# Designing an antibody for an acidic, greasy helix on a thioredoxin-like protein

The target is a thioredoxin-like fold domain-containing protein from Rhodobacterales. Its site poses a mixed chemical problem: greasy Ile39, Tyr40 and Ile43 share a helical surface with acidic Glu42, Glu46 and Glu47, while nearby lie Phe83, Glu100 and the Gly101-Gly104 loop. A binder must cover grease without stranding charge. All structures and changes in binding here are computed, not measured.

Target sequence: MRILLKSLTFFTLALFLSSNFLNAADKFNLIYVEQQGCIYCEIWDEELSAIYPKTDEGNFAPLVRVDISEYEEKIEFVNPVVFTPTFILTKNLREIARIEGYIGDDLFWGMLEVVLKRETNFDEDLIKVNE

The starting design is an antibody Fv, numbered sequentially along each chain.

Starting design: VH: DVQLQESGPSLVKPSQTLSLTCSVTGDSKNVHAASWIRKFPGNRLEYMGYVLRSGKTGYNPSLKSRISITRDTSKNQYYLDLNSVTTEDTATYYCANTIYFYWGQGTLVTVSA VL: DIVLTQSPATLSVTPGNSVSLSCRASQSVSNFLHWYQQKSHESPRLLIKYATILESGIPSRFRGRGRGTRFRLSINSVETEDFGMYFCQQPANNNITFGGGTKLEIK

## Light-chain Y50R, N93Q and N94F

Problem: Evaluate light-chain Y50R (CDR-L2) with N93Q and N94F (both CDR-L3): better binder, worse binder, or equivalent?

Solution: Equivalent, by prediction, so the starting design stays the current lead. Tyr50's side chain hydrogen-bonds to the backbone of target Tyr102 and packs on Ile103; Arg50 bonds to the backbone of Glu100 instead and keeps Ile103. Asn93 gives up a hydrogen bond to Gln35 and packing on Phe83, and Gln93 finds no steady replacement. Residue 94 only grazes the target either way. Gains and losses may roughly cancel.

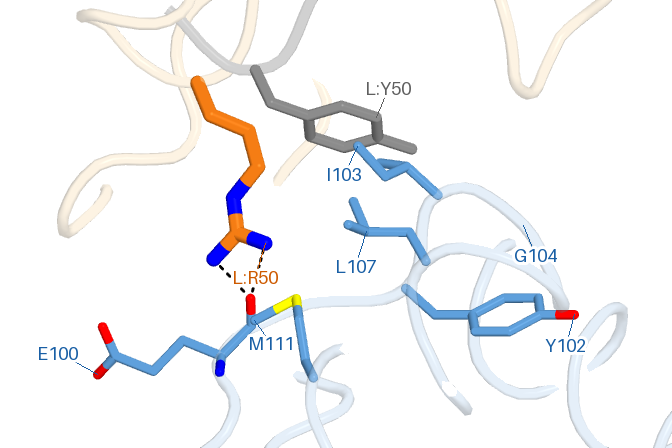
Light-chain Y50R near target Glu100, Tyr102 and Ile103, with the old side chain gray, the new one orange and target residues blue. Each close-up shows one of several predicted models, with close polar atoms joined by dashes; a bond that most other predictions lack is treated as absent in the text.

## Heavy-chain I99N with light-chain Y50H and P91S

Problem: Would heavy-chain I99N (CDR-H3), made with light-chain Y50H (CDR-L2) and P91S (CDR-L3), damage the interface between this binder and the target?

Solution: Yes, predicted binding likely suffers, and the lead is unchanged. Ile99 packs on target Tyr40 and Tyr102, light-chain Tyr50 engages Tyr102 and Ile103, and Pro91 covers Tyr40. The model cannot place the variant reliably, so its new contacts are unreadable. Asn offers neither Ile's greasy surface nor an aromatic ring, which may contribute, but the three edits cannot be separated.

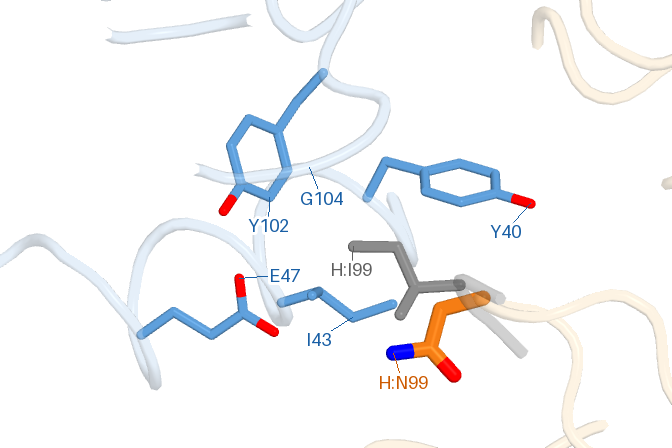
Heavy-chain I99N beside target Tyr40, Ile43 and Tyr102.

## Heavy-chain T98P with light-chain P91I and N93S

Problem: A colleague wants a second opinion: is the version with heavy-chain T98P (CDR-H3) and light-chain P91I and N93S (CDR-L3) a better binder than the current lead?

Solution: Yes, it is the better binder by prediction, and becomes the current lead. Pro98 keeps Thr98's packing on target Ile39 and Tyr40 and its backbone hydrogen bond to Tyr40. Ile91 still packs on Tyr40. Ser93 drops Asn93's contacts with Gln35 and Phe83, while unchanged Asn94 gains a bond to the backbone of Gln36 and light-chain Tyr50 loses its bond to Tyr102. These contacts do not clearly explain the gain.

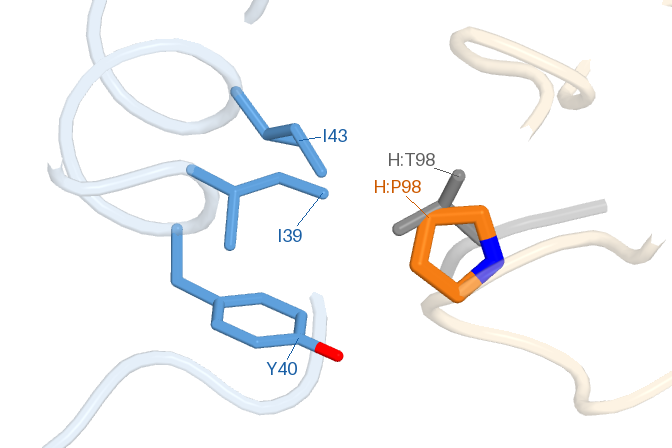
Heavy-chain T98P near target Ile39, Tyr40 and Ile43.

## Heavy-chain G58R and I99H with light-chain S30N

Problem: Evaluate how heavy-chain G58R (CDR-H2) and I99H (CDR-H3), plus light-chain S30N (CDR-L1), affect this binder compared with the current lead.

Solution: The design probably underperforms the lead, which stays. Before the edits, Gly58 has no steady target contact, Ile99 packs on target Tyr40 and Ile43, and Ser30 packs on Phe83. No trustworthy pose emerges for the variant, so the contacts cannot say which edit hurts. One possibility is that Arg58 brings bulk and charge where Gly had neither.

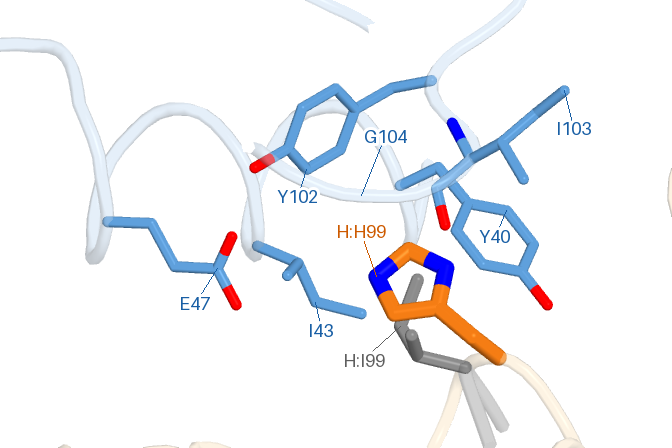
Heavy-chain I99H near target Tyr40, Ile43 and Glu47, in the design that also carries G58R.

## Heavy-chain Y50R

Problem: What verdict would you give heavy-chain Y50R, in CDR-H2, for binding the target?

Solution: Unfavourable; predicted binding drops sharply, and the lead is kept. Tyr50 packs on target Ile39, and the model finds no dependable pose with Arg there. This edit stands alone, so the loss belongs to it. A charged side chain is probably a poor substitute for an aromatic one against greasy Ile39, even with Glu42 nearby.

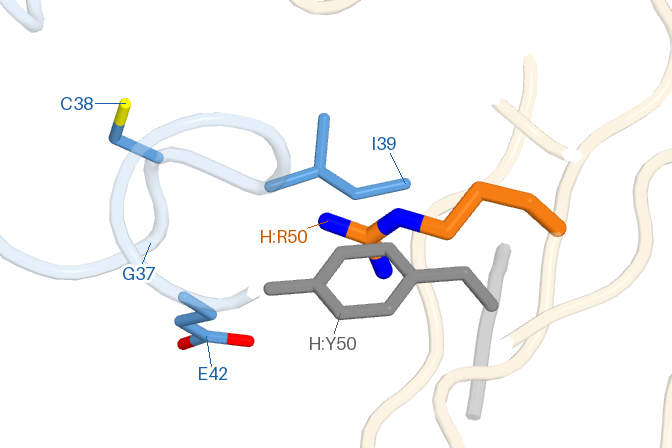
Heavy-chain Y50R near target Ile39 and Glu42.

## Heavy-chain A33G and I99H with light-chain S30N

Problem: Rate heavy-chain A33G (CDR-H1) and I99H (CDR-H3), with light-chain S30N (CDR-L1), as positive, negative, or null for affinity.

Solution: Positive, most likely, and by a large predicted margin; this is the new current lead. Ala33 merely grazes target Ile43, and Gly33 has no steady contact. His99 keeps Ile99's packing on Tyr40 and Ile43, adds Tyr102, Ile103 and Gly104, and hydrogen-bonds to Glu47. Asn30 still packs on Phe83 and gains a hydrogen bond to Glu100. Elsewhere, Pro98 trades packing on Ile39 and Tyr40 for Ile43, and heavy-chain His32 loses a bond to Glu47. His99 probably helps by being both aromatic and polar, but the same I99H and S30N pair fell short alongside G58R, so context matters.

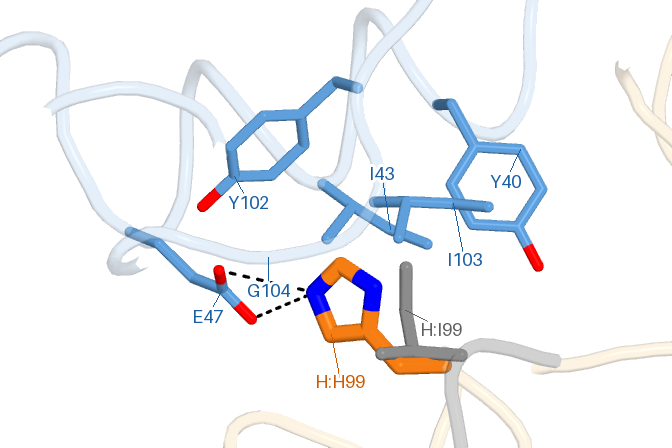
Heavy-chain I99H near target Tyr40, Ile43, Glu47 and Tyr102, in the design that also carries A33G.

## Heavy-chain L52S with light-chain H34F and I91V

Problem: Evaluate heavy-chain L52S (CDR-H2) with light-chain H34F (CDR-L1) and I91V (CDR-L3): better binder, worse binder, or equivalent?

Solution: Worse binder, by a large predicted margin, so the lead holds. Leu52 packs on target Glu42, Ile43 and Glu46; His34 packs on Ile103; Ile91 covers Tyr40 and Ile103. The variant has no reliable pose. Ser is smaller and more polar than Leu, so lost greasy cover is a plausible cause, though the edits are not separated.

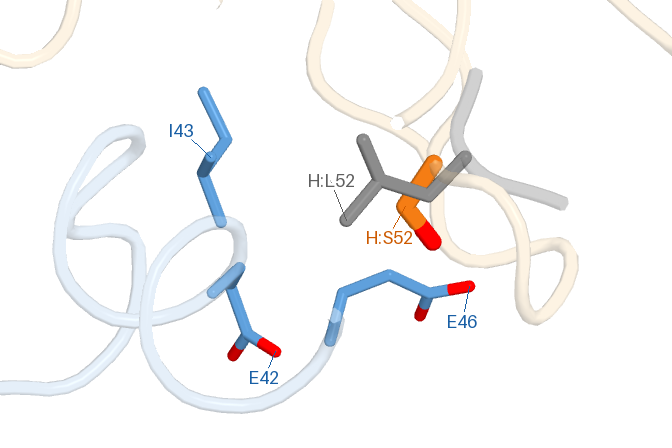
Heavy-chain L52S laid onto the earlier design's pose, near target Glu42, Ile43 and Glu46.

## Heavy-chain H32S

Problem: Would you expect heavy-chain H32S, in CDR-H1, to damage the interface between this binder and the target?

Solution: No, it likely benefits predicted binding, and it becomes the current lead. His32 packs on target Glu46 and Glu47; Ser32 keeps Glu47 and adds a hydrogen bond to it. That polar match to an acidic residue may outweigh packing lost elsewhere, on Ile103 and Leu107. As a lone edit, it earns the credit.

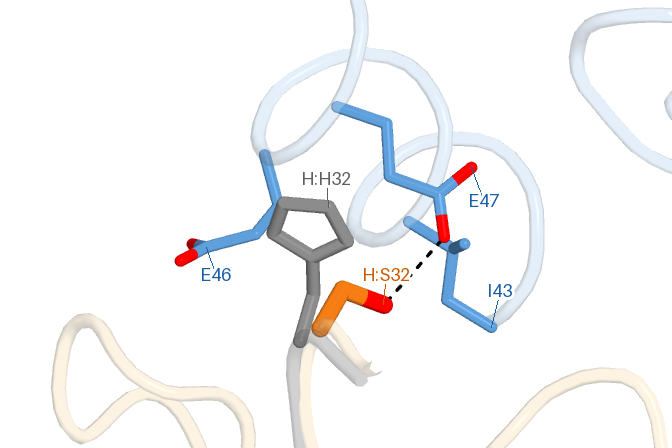
Heavy-chain H32S near target Ile43, Glu46 and Glu47.

## Light-chain S28I

Problem: My supervisor asked me to check this one: is the light-chain S28I version, changed in CDR-L1, a better binder than the current lead?

Solution: No, they're on par by prediction, and the lead is unchanged. Ser28 hardly meets target Phe83, whereas Ile28 packs against it. The added greasy contact brings no predicted gain, perhaps because other light-chain residues already cover Phe83.

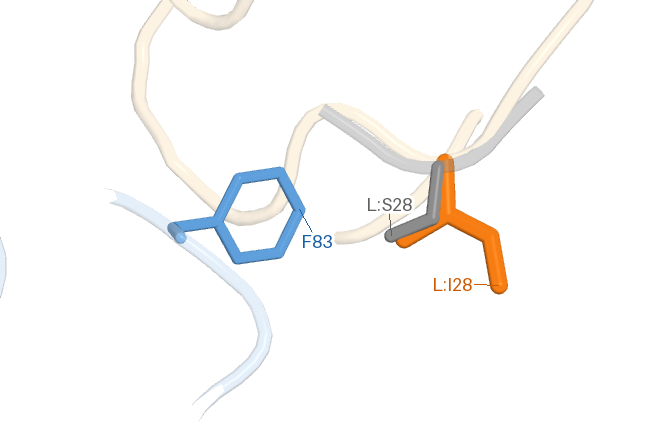
Light-chain S28I near target Phe83.

## Heavy-chain R53K

Problem: Evaluate how heavy-chain R53K, in CDR-H2, affects this binder compared with the current lead.

Solution: It probably matches the lead, which remains in place. Arg53 makes only slight contact with target Glu46, and so does Lys53. Both are positively charged, which likely explains the flat prediction.

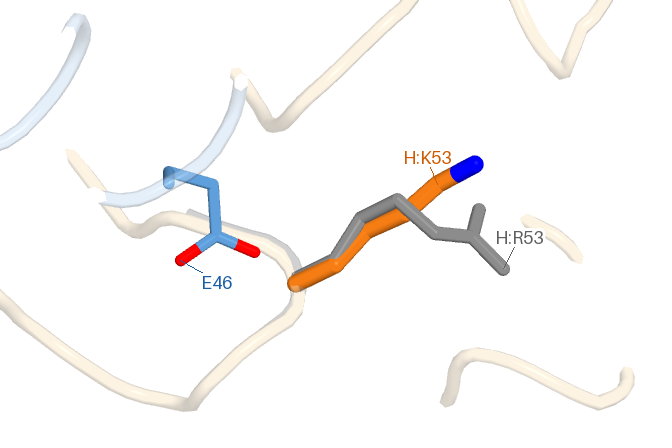
Heavy-chain R53K near target Glu46.

## Heavy-chain Y50L with light-chain N30Y and F32Y

Problem: What verdict would you give heavy-chain Y50L (CDR-H2) combined with light-chain N30Y and F32Y (CDR-L1) for binding the target?

Solution: Unfavourable; predicted binding falls steeply, and the lead stands. Heavy-chain Tyr50 packs on target Ile39, Asn30 packs on Phe83 and hydrogen-bonds to Glu100, and Phe32 packs on Phe83, Glu100 and Gly101. The variant's pose is too uncertain to show what replaces them. Bulky Tyr30 may disturb a spot suited to Asn, but no edit can be singled out.

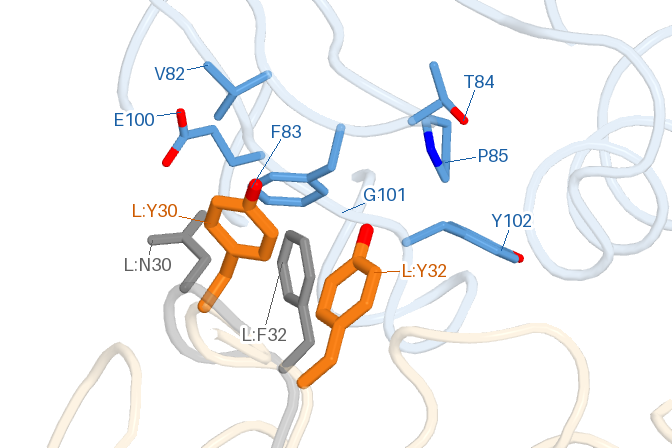
Light-chain N30Y and F32Y near target Phe83, Glu100 and Gly101.

## Heavy-chain Y50I, L52N and S54T

Problem: Rate heavy-chain Y50I, L52N and S54T, all in CDR-H2, as positive, negative, or null for affinity.

Solution: Negative, most likely, and strongly so; the lead is retained. Tyr50 packs on target Ile39, Leu52 on Glu42, Ile43 and Glu46, and Ser54 hydrogen-bonds to Glu46, partly through its backbone. With the edits, no pose can be trusted. Polar Asn52 probably covers Ile43 less well than Leu, but the blame is shared among three edits.

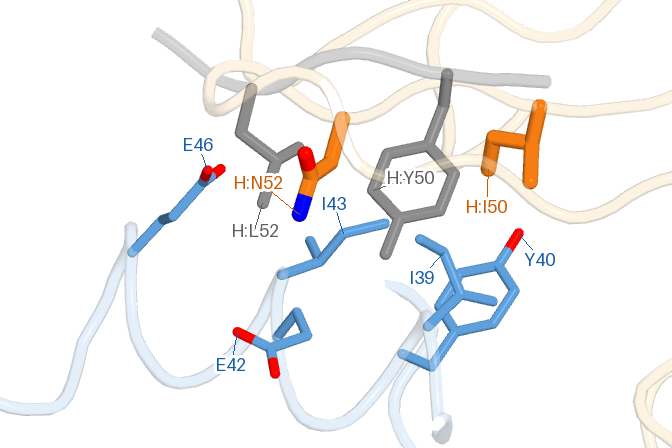
Heavy-chain Y50I and L52N near target Ile39, Glu42, Ile43 and Glu46.

## Heavy-chain R53Y, G58R and Y100F

Problem: Evaluate heavy-chain R53Y and G58R (CDR-H2) with Y100F (CDR-H3): better binder, worse binder, or equivalent?

Solution: Worse binder, and far worse by prediction; the lead stays. Yet Tyr53 still touches target Glu46 lightly, as Arg53 does, and Phe100 grazes Tyr40 just as Tyr100 does. Arg58 newly packs on Gly37, and Tyr50 gains a hydrogen bond to Glu42. The contacts do not explain the drop.

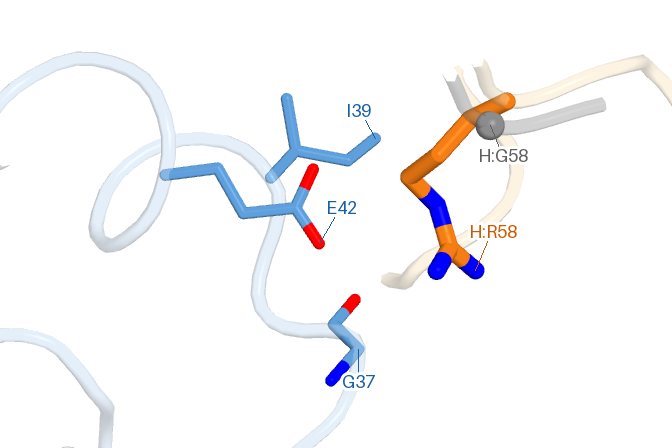
Heavy-chain G58R near target Gly37, Ile39 and Glu42.

## Heavy-chain K56N, P98I and Y100V

Problem: Can you tell me whether heavy-chain K56N (CDR-H2), P98I and Y100V (both CDR-H3) together damage the interface between this binder and the target?

Solution: Yes, predicted binding likely suffers badly, and the lead is kept. Ile98 keeps Pro98's packing on target Ile43 but loses the backbone hydrogen bond to Tyr40. Val100 loses Tyr100's light touch on Tyr40, and residue 56 only brushes Glu42 either way. His99 also stops packing on Tyr40, and Leu52 on Ile43. Weaker cover of the greasy helix may outweigh new contacts at Glu42, Ile103 and Leu107, though no single edit is isolated.

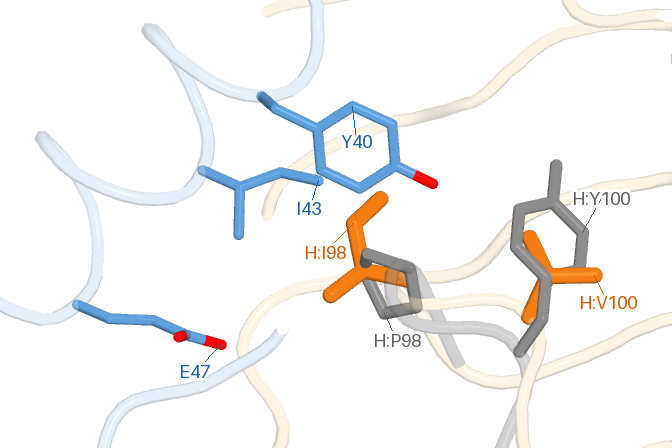
Heavy-chain P98I and Y100V near target Tyr40, Ile43 and Glu47.

## The final design

The best design overall is the one completed by heavy-chain H32S. It also carries heavy-chain A33G, T98P and I99H, and light-chain S30N, P91I and N93S. It is predicted to bind far better than the start.

Final design: VH: DVQLQESGPSLVKPSQTLSLTCSVTGDSKNVSGASWIRKFPGNRLEYMGYVLRSGKTGYNPSLKSRISITRDTSKNQYYLDLNSVTTEDTATYYCANPHYFYWGQGTLVTVSA VL: DIVLTQSPATLSVTPGNSVSLSCRASQSVNNFLHWYQQKSHESPRLLIKYATILESGIPSRFRGRGRGTRFRLSINSVETEDFGMYFCQQIASNNITFGGGTKLEIK

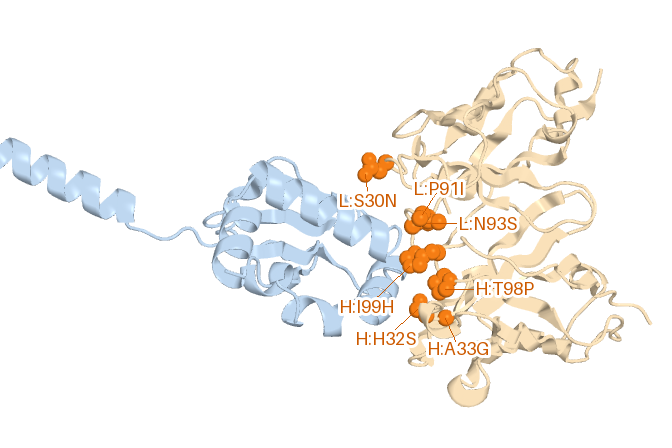
The whole final complex, with the target pale blue, the binder pale orange and side chains that differ from the start shown as orange spheres.

## What does this target want from a binder?

The predictions favor greasy or aromatic cover on the helix, with polar groups placed to meet its acids. Heavy-chain Tyr50 is the firmest lesson: Arg alone is costly against target Ile39, and designs with Leu or Ile there also fall, though alongside other edits. Keep Leu52 over Ile43; both polar replacements sit in losing combinations.

Near Glu47, a small hydroxyl at heavy-chain 32 is favored over His. His99 suits the mixed surface of Tyr40, Ile43 and Glu47 in the best design, but it also appears in a losing one. Pro98 looks worth keeping, with its backbone bond to Tyr40.

On the light chain, Asn30 and Phe32 serve Phe83 and Glu100, Ile91 covers Tyr40, and the untested Arg67 forms a salt bridge with Glu100. Avoid Arg at heavy-chain 58, tentatively, since both designs carrying it lose. Expect little from light-chain S28I or heavy-chain R53K: extra grease or a swapped positive charge at the margins leaves the prediction flat.